Scientist: The target is the Rho-GAP domain of human Rho GTPase-activating protein 44: KPLEEHLTISGREIAFPIEACVTMLLECGMQEEGLFRVAPSASKLKKLKAALDCCVVDVQEYSADPHAIAGALKSYLRELPEPLMTFELYDEWIQASNVQEQDKKLQALWNACEKLPKANHNNIRYLIKFLSKLSEYQDVNKMTPSNMAIVLGPNLLWPQAEGNITEMMTTVSLQIVGIIEPIIQHADWFF

The starting nanobody, numbered sequentially along its chain, is: QVQLVESGGGLVQAGGSLRLSCAASGRTFGLLAMAWFRRAPGKEREFVAAIHEYVEKTYYTDSVKGRFTISRDHAKNTVSLQMNSLRPEDTAVYYCAALTFNDETRSVGWSWGQGTRVTVSA

Modelled complex:
Amino acid sequence: KPLEEHLTISGREIAFPIEACVTMLLECGMQEEGLFRVAPSASKLKKLKAALDCCVVDVQEYSADPHAIAGALKSYLRELPEPLMTFELYDEWIQASNVQEQDKKLQALWNACEKLPKANHNNIRYLIKFLSKLSEYQDVNKMTPSNMAIVLGPNLLWPQAEGNITEMMTTVSLQIVGIIEPIIQHADWFF
Amino acid sequence: QVQLVESGGGLVQAGGSLRLSCAASGRTFGLLAMAWFRRAPGKEREFVAAIHEYVEKTYYTDSVKGRFTISRDHAKNTVSLQMNSLRPEDTAVYYCAALTFNDETRSVGWSWGQGTRVTVSA
């Protein structure tokens, strides 16, 4: 279902699956090695997704498996009808990733970010602030901004139409890392 | 570097099936996707199928859609290619490939296995 439909129906600024997963991870997942990278148990992931769909989640039940929580968050972001960073802005994001001079690149990324619909901007800010906080534990959890960009970037931005598959996979992957990593690194500046 | 070892190749009659497997080992940090390519005699290596490491997305070249299925087993750290309704035109050396991001060079590139031969007889 579209993000704005979820928020309108629920009366929320932040989508419940995003807010619930981030809240749980802040309590139990910050020091977990490979968070978002390590694959969750399929059965625990399925159970948590069902609980999130019902908006009824027992935090204590999932505190021993942060990977299921991270997996559920990734699954929600991917299952949106369009990426959180939107199809409309896709080309602008890609153009920003190609800017060579760092200060101009950050400005281009900021400009794209400010064009996001308010709902998308609010949820991206919430998520990116969390990822920036998570990166402060990278000596323990091994999740650097580049690692997070690799594992989460494809769930935040993807092309609407696909061309040459191998060229798309190599070039687009590098471009997405070039978008997401700086936003996480400079979260306080962006938001 | 990730290291890739293919298995499951062989000789099969047209219409038959084979399942290729690829075991990945070594450094898997930065892994973005796994894929199968093939090289037919006298031709260049061509893309067959890929599966993203961190999203549920698969890709297939047009000539294999509906016949081949790529799958990933994270617990065993393998990628497989189920090949059904094989045709003589599928005869090739099939290569497992891994797409990785190298943080030191800030680049993306493919790593390759040694290949496994598939021969489809008429």
């Amino acid at each position: 279902k579209p993000l704005e439909e979820h928020l309108t129906i629920s009366g929320r600024e932040i989508a419940f699956p995003i807010e619930a997963c981030v809240t749980m991870l802040l309590e139990c997942g910050m020091q977990e090695e490979g968070l978002f990278r390590v694959a969750p148990s399929a059965s625990k992931l399925k159970k948590l997704k069902a609980a999130l769909d019902c908006c009824v989640v027992d935090v204590q039940e999932y505190s021993a498996d942060p990977h299921a929580i991270a997996g559920a968050l990734k699954s929600y972001l991917r299952e949106l009808p369009e990426p959180l960073m939107t199809f409309e802005l896709y080309d602008e994001w890609i153009q920003a990733s190609n800017v060579q001079e760092q200060d101009k690149k950050l400005q281009a990324l900021w400009n794209a970010c400010e064009k996001l619909p308010k709902a998308n901007h609010n949820n991206i800010r919430y998520l990116i602030k969390f990822l920036s906080k998570l990166s402060e534990y990278q000596d323990v959890n091994k999740m650097t901004p580049s690692n997070m960009a690799i594992v989460l970037g494809p769930n935040l931005l993807w092309p609407q139409a696909e061309g040459n598959i191998t060229e798309m996979m190599t070039t687009v992957s590098l471009q997405i890392v070039g978008i997401i990593e700086p936003i996480i690194q400079h979260a306080d500046w962006f938001f | 570097q990730v290291q890739l070892v293919e298995s499951g190749g062989g000789l099969v009659q047209a219409g038959g099936s084979l399942r290729l497997s690829c075991a990945a080992s070594g450094r898997t940090f930065g892994l973005l996707a796994m894929a199968w390519f093939r090289r037919a005699p006298g031709k260049e290596r061509e893309f067959v199928a890929a599966i993203h490491e961190y999203v549920e997305k698969t890709y297939y070249t047009d000539s294999v859609k509906g016949r081949f299925t790529i799958s990933r087993d994270h617990a065993k750290n393998t990628v497989s290619l189920q090949m059904n309704s094989l045709r003589p035109e599928d005869t090739a050396v099939y290569y497992c490939a891994a797409l990785t991001f190298n943080d030191e060079t800030r680049s993306v590139g493919w790593s390759w296995g040694q290949g496994t031969r598939v021969t489809v007889s008429a």

Colleague: Nothing here is measured; structures and outcomes alike are computed predictions.

Scientist: The first step makes L32→Y in the binder's CDR1 and H52→Y in CDR2. L32 rests on the target's I150, and H52 on its M169. Does binding go down?

Colleague: Yes, it is predicted to go down. Y32 moves to target P154 and S173, while Y52 meets W158, P159 and M169. The binder shifts and loses framework contacts, perhaps to accommodate both larger rings. The starting design remains the baseline.

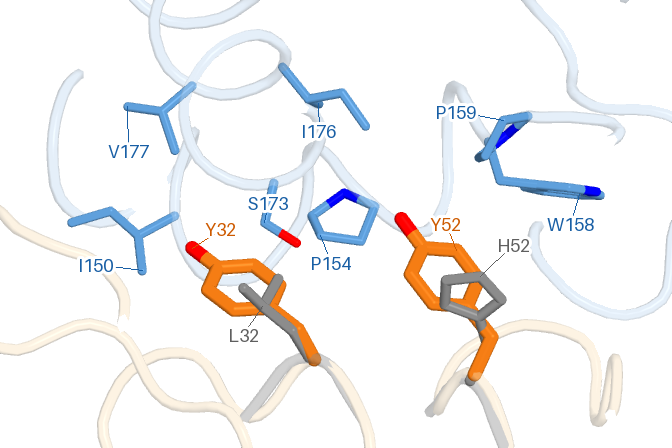
L32→Y and H52→Y near target I150, P154 and W158, with the old binder overlaid on the new pose, old side chains gray, new ones orange and target residues blue. Dashes in these pictures mark polar contacts in a single prediction; the discussion ignores those that don't recur across predictions.

Scientist: Binder F29 touches target N147, and Y54 lies against target R37, I150 and V151. With F29→Q and Y54→L, is binding tightened or loosened?

Colleague: Seemingly neither, in the model, so neither is kept. Q29 grazes R37, and L54 retains only V151. New contacts from binder D103 and R106 to target S146 may offset the lost packing.

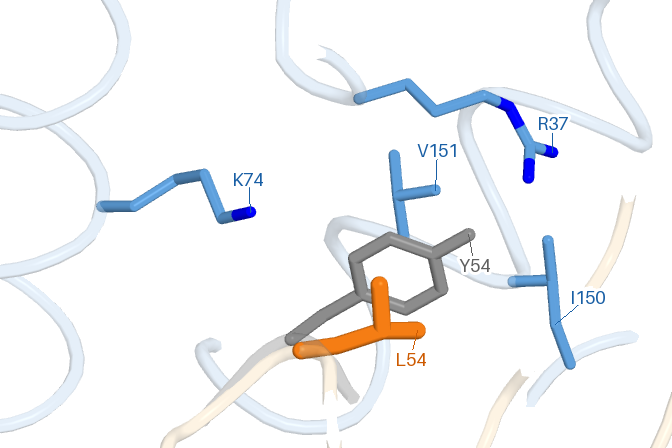
Y54→L beside target R37, K74, I150 and V151.

Scientist: Are L32→Y, A50→M, L99→Y and R106→I worth making? On the target, L32 touches I150, A50 and L99 share M169, L99 also meets T170, and R106 forms a salt bridge with E181.

Colleague: Probably not; binding is predicted to fall sharply, and the baseline stays. No reliable pose emerges, so contacts cannot explain it. Crowding around M169 and losing the charge pair are both possible causes.

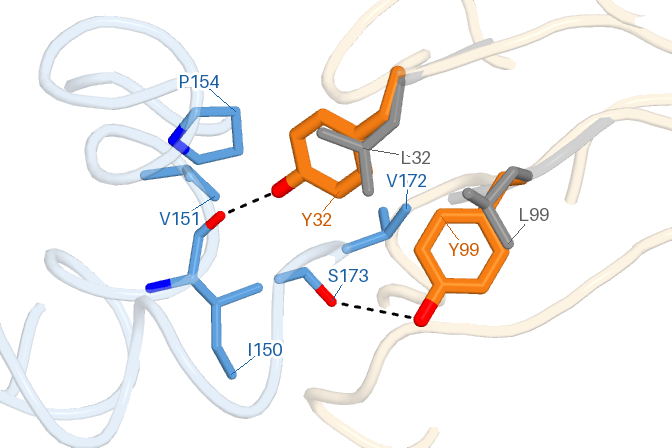
L32→Y and L99→Y near target I150, P154 and S173, with the old binder overlaid on the new pose.

Scientist: F101, in CDR3, sits against target I150, L174 and V177. After F101→Y, does binding drop?

Colleague: No, it is predicted to stay level, and F101 remains. Tyrosine covers the same hydrophobic residues, which suggests that the ring does the work and the hydroxyl is tolerated.

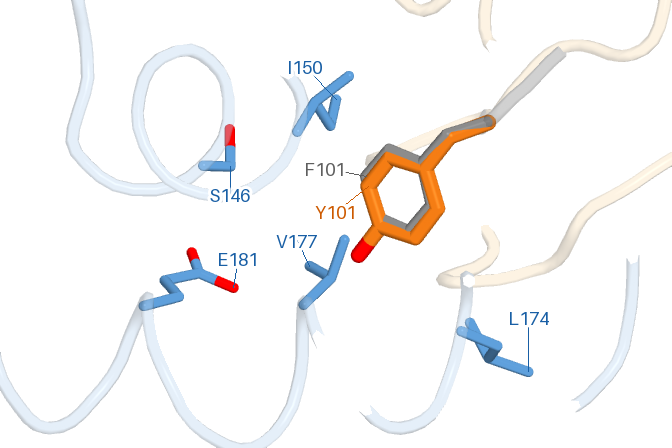
F101→Y among target I150, L174 and V177.

Scientist: Do F29→Q, V55→Q, S107→R and W110→H tighten or loosen binding? On the target, F29 meets N147, V55 meets R78 and P154, S107 brushes L174, and W110 covers T170.

Colleague: They loosen it greatly, by the look of the prediction, and are dropped. Q55 hydrogen-bonds to the P154 backbone, but Q29, R107 and H110 make only glancing contact, and the framework leaves target T166. Lost aromatic packing may be responsible, though no substitution is isolated.

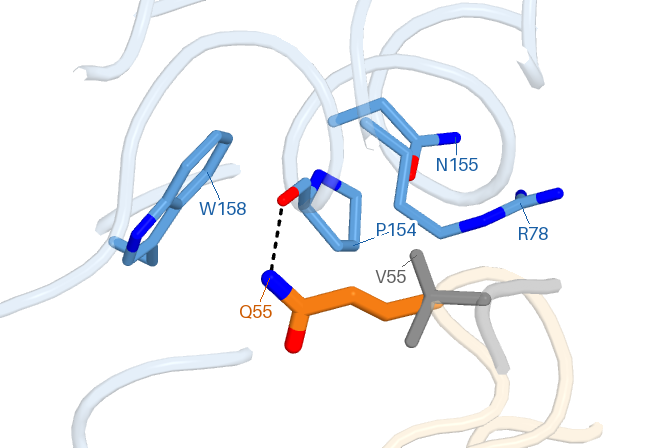
V55→Q beside target R78, P154 and N155.

Scientist: What about L32→Y with V108→L? L32 contacts target I150, while V108, in CDR3, lies on target T170 and L174. Worth it?

Colleague: Probably, yes. A gain in binding is predicted, and this becomes the baseline. Y32 keeps I150, adds target P154 and hydrogen-bonds to target S173. L108 keeps valine's partners and also reaches I150. The larger side chains seem to fill space against these helices, but neither can take the credit alone.

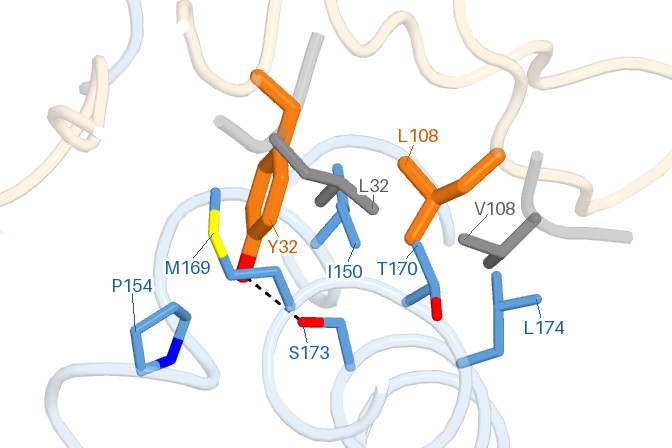
L32→Y and V108→L against target I150, P154, S173 and L174.

Scientist: K57, in CDR2, forms a salt bridge with target E162, and F101 now touches target S146, I150, L174 and V177. After K57→I and F101→L, does binding go down?

Colleague: Yes, predicted binding falls steeply, so neither is kept. I57 trades the salt bridge for contact with target R78. L101 touches only target R37 and I150, and binder Y32 loses its bond to S173. Either substitution could be responsible.

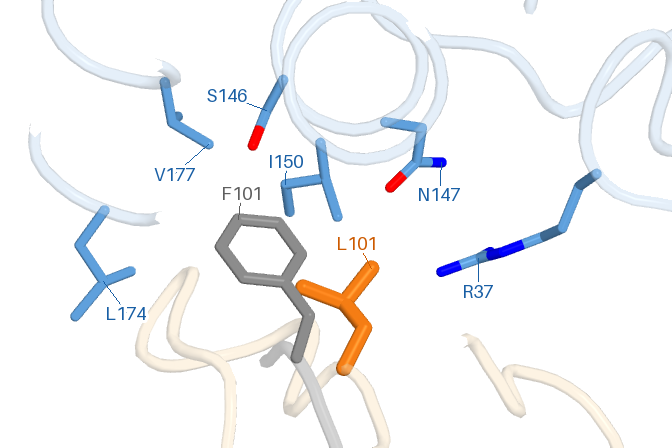
F101→L near target R37, I150, L174 and V177.

Scientist: With F101→Y on this baseline, where the ring meets target S146 as well as the hydrophobic patch, is binding tightened or loosened?

Colleague: Seemingly neither, as modelled, and the baseline holds. Y101 hydrogen-bonds to S146 and keeps target I150 and L174 but loses V177, plausibly an even exchange.

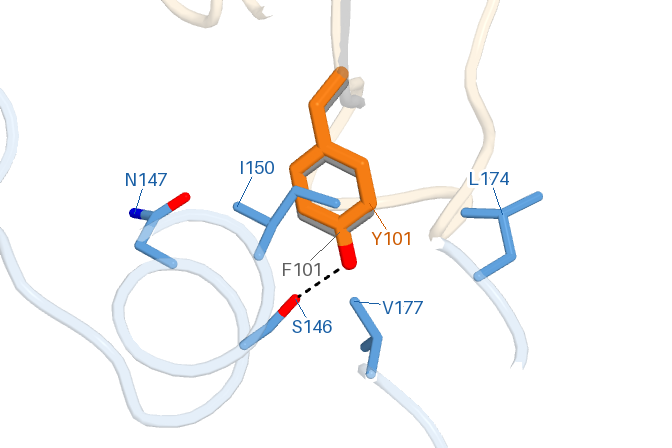
F101→Y beside target S146, I150 and L174.

Scientist: Binder H52 now only brushes target P154. Is H52→Y worth making alone?

Colleague: Not for binding; no change is expected, so H52 stays. Y52 reaches target M169, and the CDR1 backbone bonds to target R37, while binder F101 slips off V177. The contacts don't explain why these additions bring no benefit.

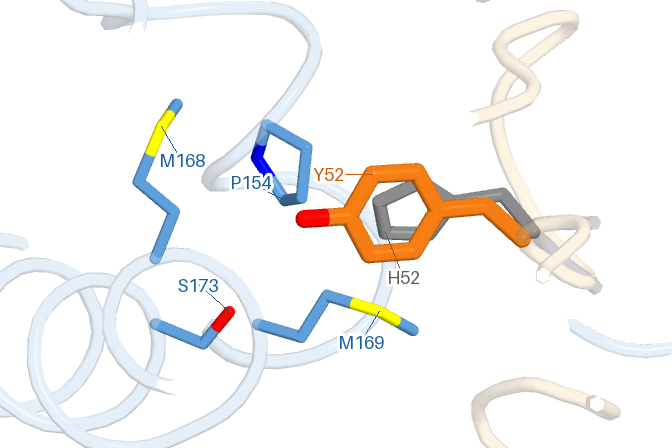
H52→Y near target P154 and M169.

Scientist: After F101→L alone, replacing the ring that lies on target S146, I150, L174 and V177, does binding fall?

Colleague: Yes, a large fall is predicted, and F101 stays. L101 holds only I150, and the hydrogen bonds from binder Y32 to target S173 and binder D103 to target T144 disappear. Leucine seems too short to span the patch, which may unsettle neighbouring contacts.

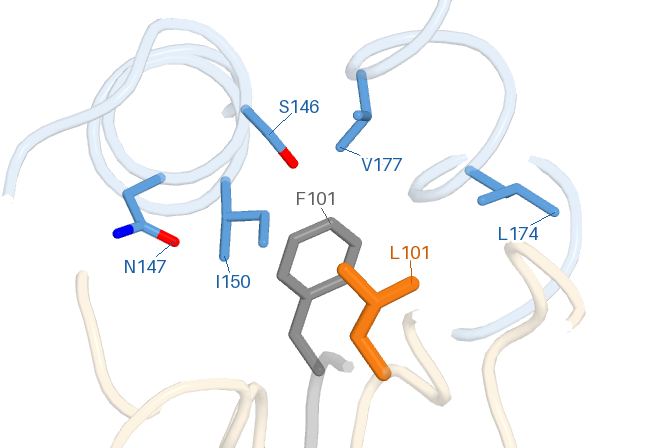
F101→L among target S146, I150, L174 and V177.

Scientist: F101→M puts a longer, flexible chain in place of the ring on those same target residues. Tightened or loosened?

Colleague: Much loosened, going by the prediction, so it is discarded. M101 reaches I150 and L174 but misses S146 and V177, and binder K57 loses its salt bridge. Since tyrosine is tolerated, this site probably needs a broad, rigid ring as well as hydrophobicity.

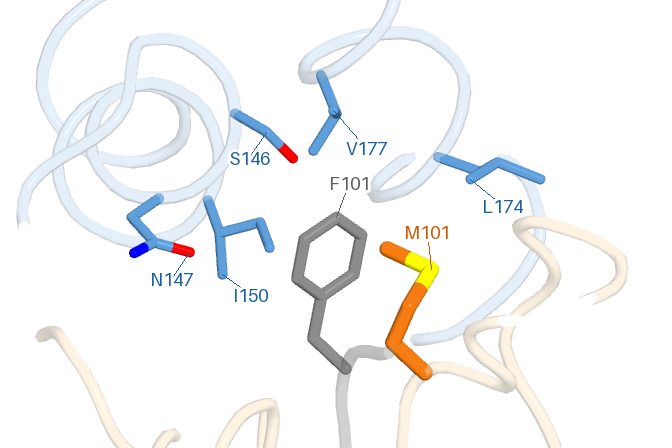
F101→M among target S146, I150, L174 and V177.

Scientist: Consider H52→Y, F101→Y, N102→G and D103→E. H52 grazes target P154, F101 covers the patch around target I150, and N102 has no lasting partner. D103 hydrogen-bonds to target T144 and S146 and touches N147. Worth it?

Colleague: Not for binding; it is expected to stay about the same, so none is carried forward. Y52 meets target M169, Y101 bonds to S146, E103 bonds to T144 and N147, and G102 remains free. Binder F29 and Y54 lose their packing against target R37, which may cancel any benefit.

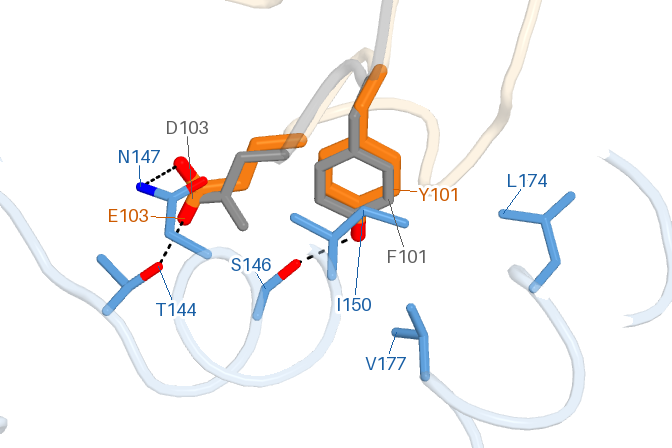
F101→Y and D103→E near target T144, S146, N147 and I150.

Scientist: L99, in CDR3, nestles against target M169 and T170. After L99→F, does binding go down?

Colleague: Yes, it is predicted to drop heavily, so L99 stays. There is no dependable pose from which to read contacts. The earlier design with tyrosine here also lacks one, suggesting too little room for a ring.

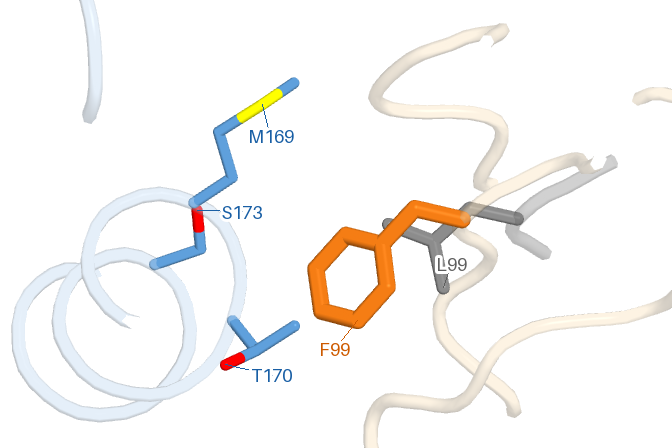
L99→F beside target M169, T170 and S173.

Scientist: With H52→Y, K57→I, F101→Y and D103→E, is binding tightened or loosened? On the target, H52 skims P154, K57 pairs with E162, F101 covers the I150 patch, and D103 bonds to T144 and S146.

Colleague: Slightly tightened, by the look of the model, and all four enter the baseline. Y52 lies on target P154 and M169, and I57 on R78 and P154. Y101 hydrogen-bonds to S146, and the longer E103 to T144 and N147. Compared with the similar combination earlier, this one keeps N102 and adds I57. Removing a positive charge near R78 may help, as may avoiding a flexible glycine, but the effects aren't separated.

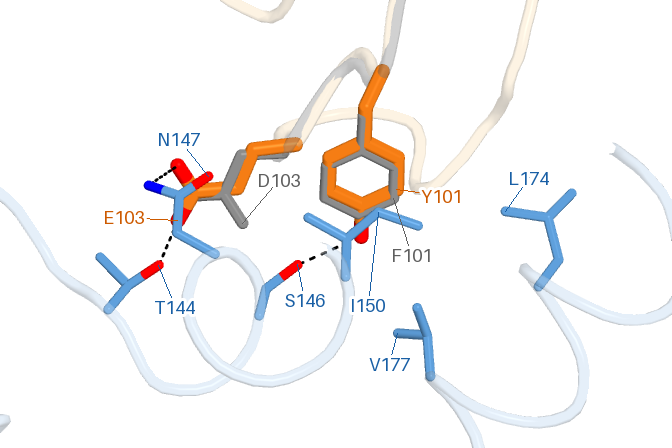
F101→Y and D103→E beside target T144, S146, N147 and L174.

Scientist: Binder F29 now makes only faint contact with target R37. Is F29→W worth it?

Colleague: Probably, yes. A slight gain in binding is predicted, and it is kept. W29 lies against target R37 and K142, with a backbone hydrogen bond to R37. The larger indole plausibly suits the long, positively charged side chains of arginine and lysine.

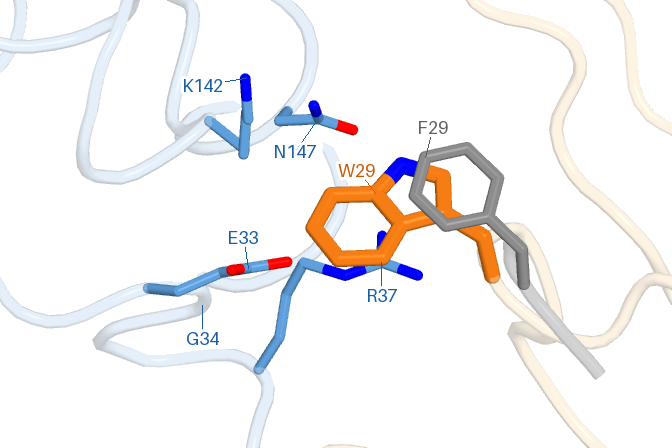
F29→W near target E33, R37 and K142.

Scientist: Which design comes out best overall?

Colleague: The one carrying F29→W, L32→Y, H52→Y, K57→I, F101→Y, D103→E and V108→L. It is predicted to bind far better than the start, with a confidently modelled interface: QVQLVESGGGLVQAGGSLRLSCAASGRTWGLYAMAWFRRAPGKEREFVAAIYEYVEITYYTDSVKGRFTISRDHAKNTVSLQMNSLRPEDTAVYYCAALTYNEETRSLGWSWGQGTRVTVSA

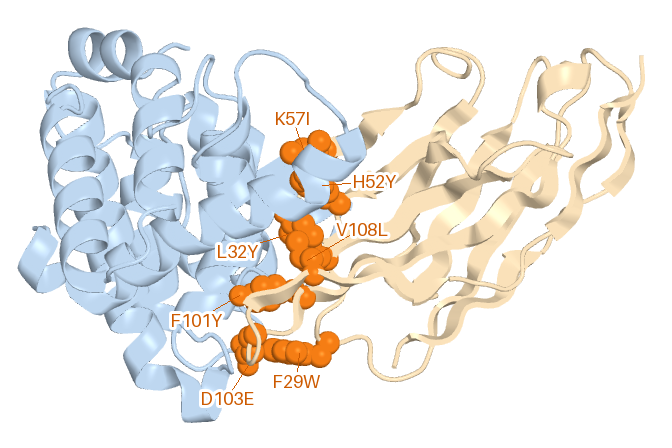
The whole final complex, with the target pale blue, the binder pale orange and side chains that differ from the start as orange spheres.

Scientist: So what does this target want from a binder?

Colleague: The predictions favor close hydrophobic packing on the target's helices around I150, M169, T170 and L174, edged with hydrogen bonds. In the binder, that means phenylalanine or tyrosine at 101, leucine at 99, and Y32 together with L108, the pair giving the clearest gain. Smaller gains come from tryptophan at 29 and from Y52, I57, Y101 and E103 as a group.

The best design also keeps framework F37 and F47 on target T166, W110 on target T170, and R106 paired with target E181, though none is tested alone. The predictions argue most clearly against leucine or methionine at 101 and an aromatic ring at 99, and they suggest caution about trading several packing side chains for polar ones at once.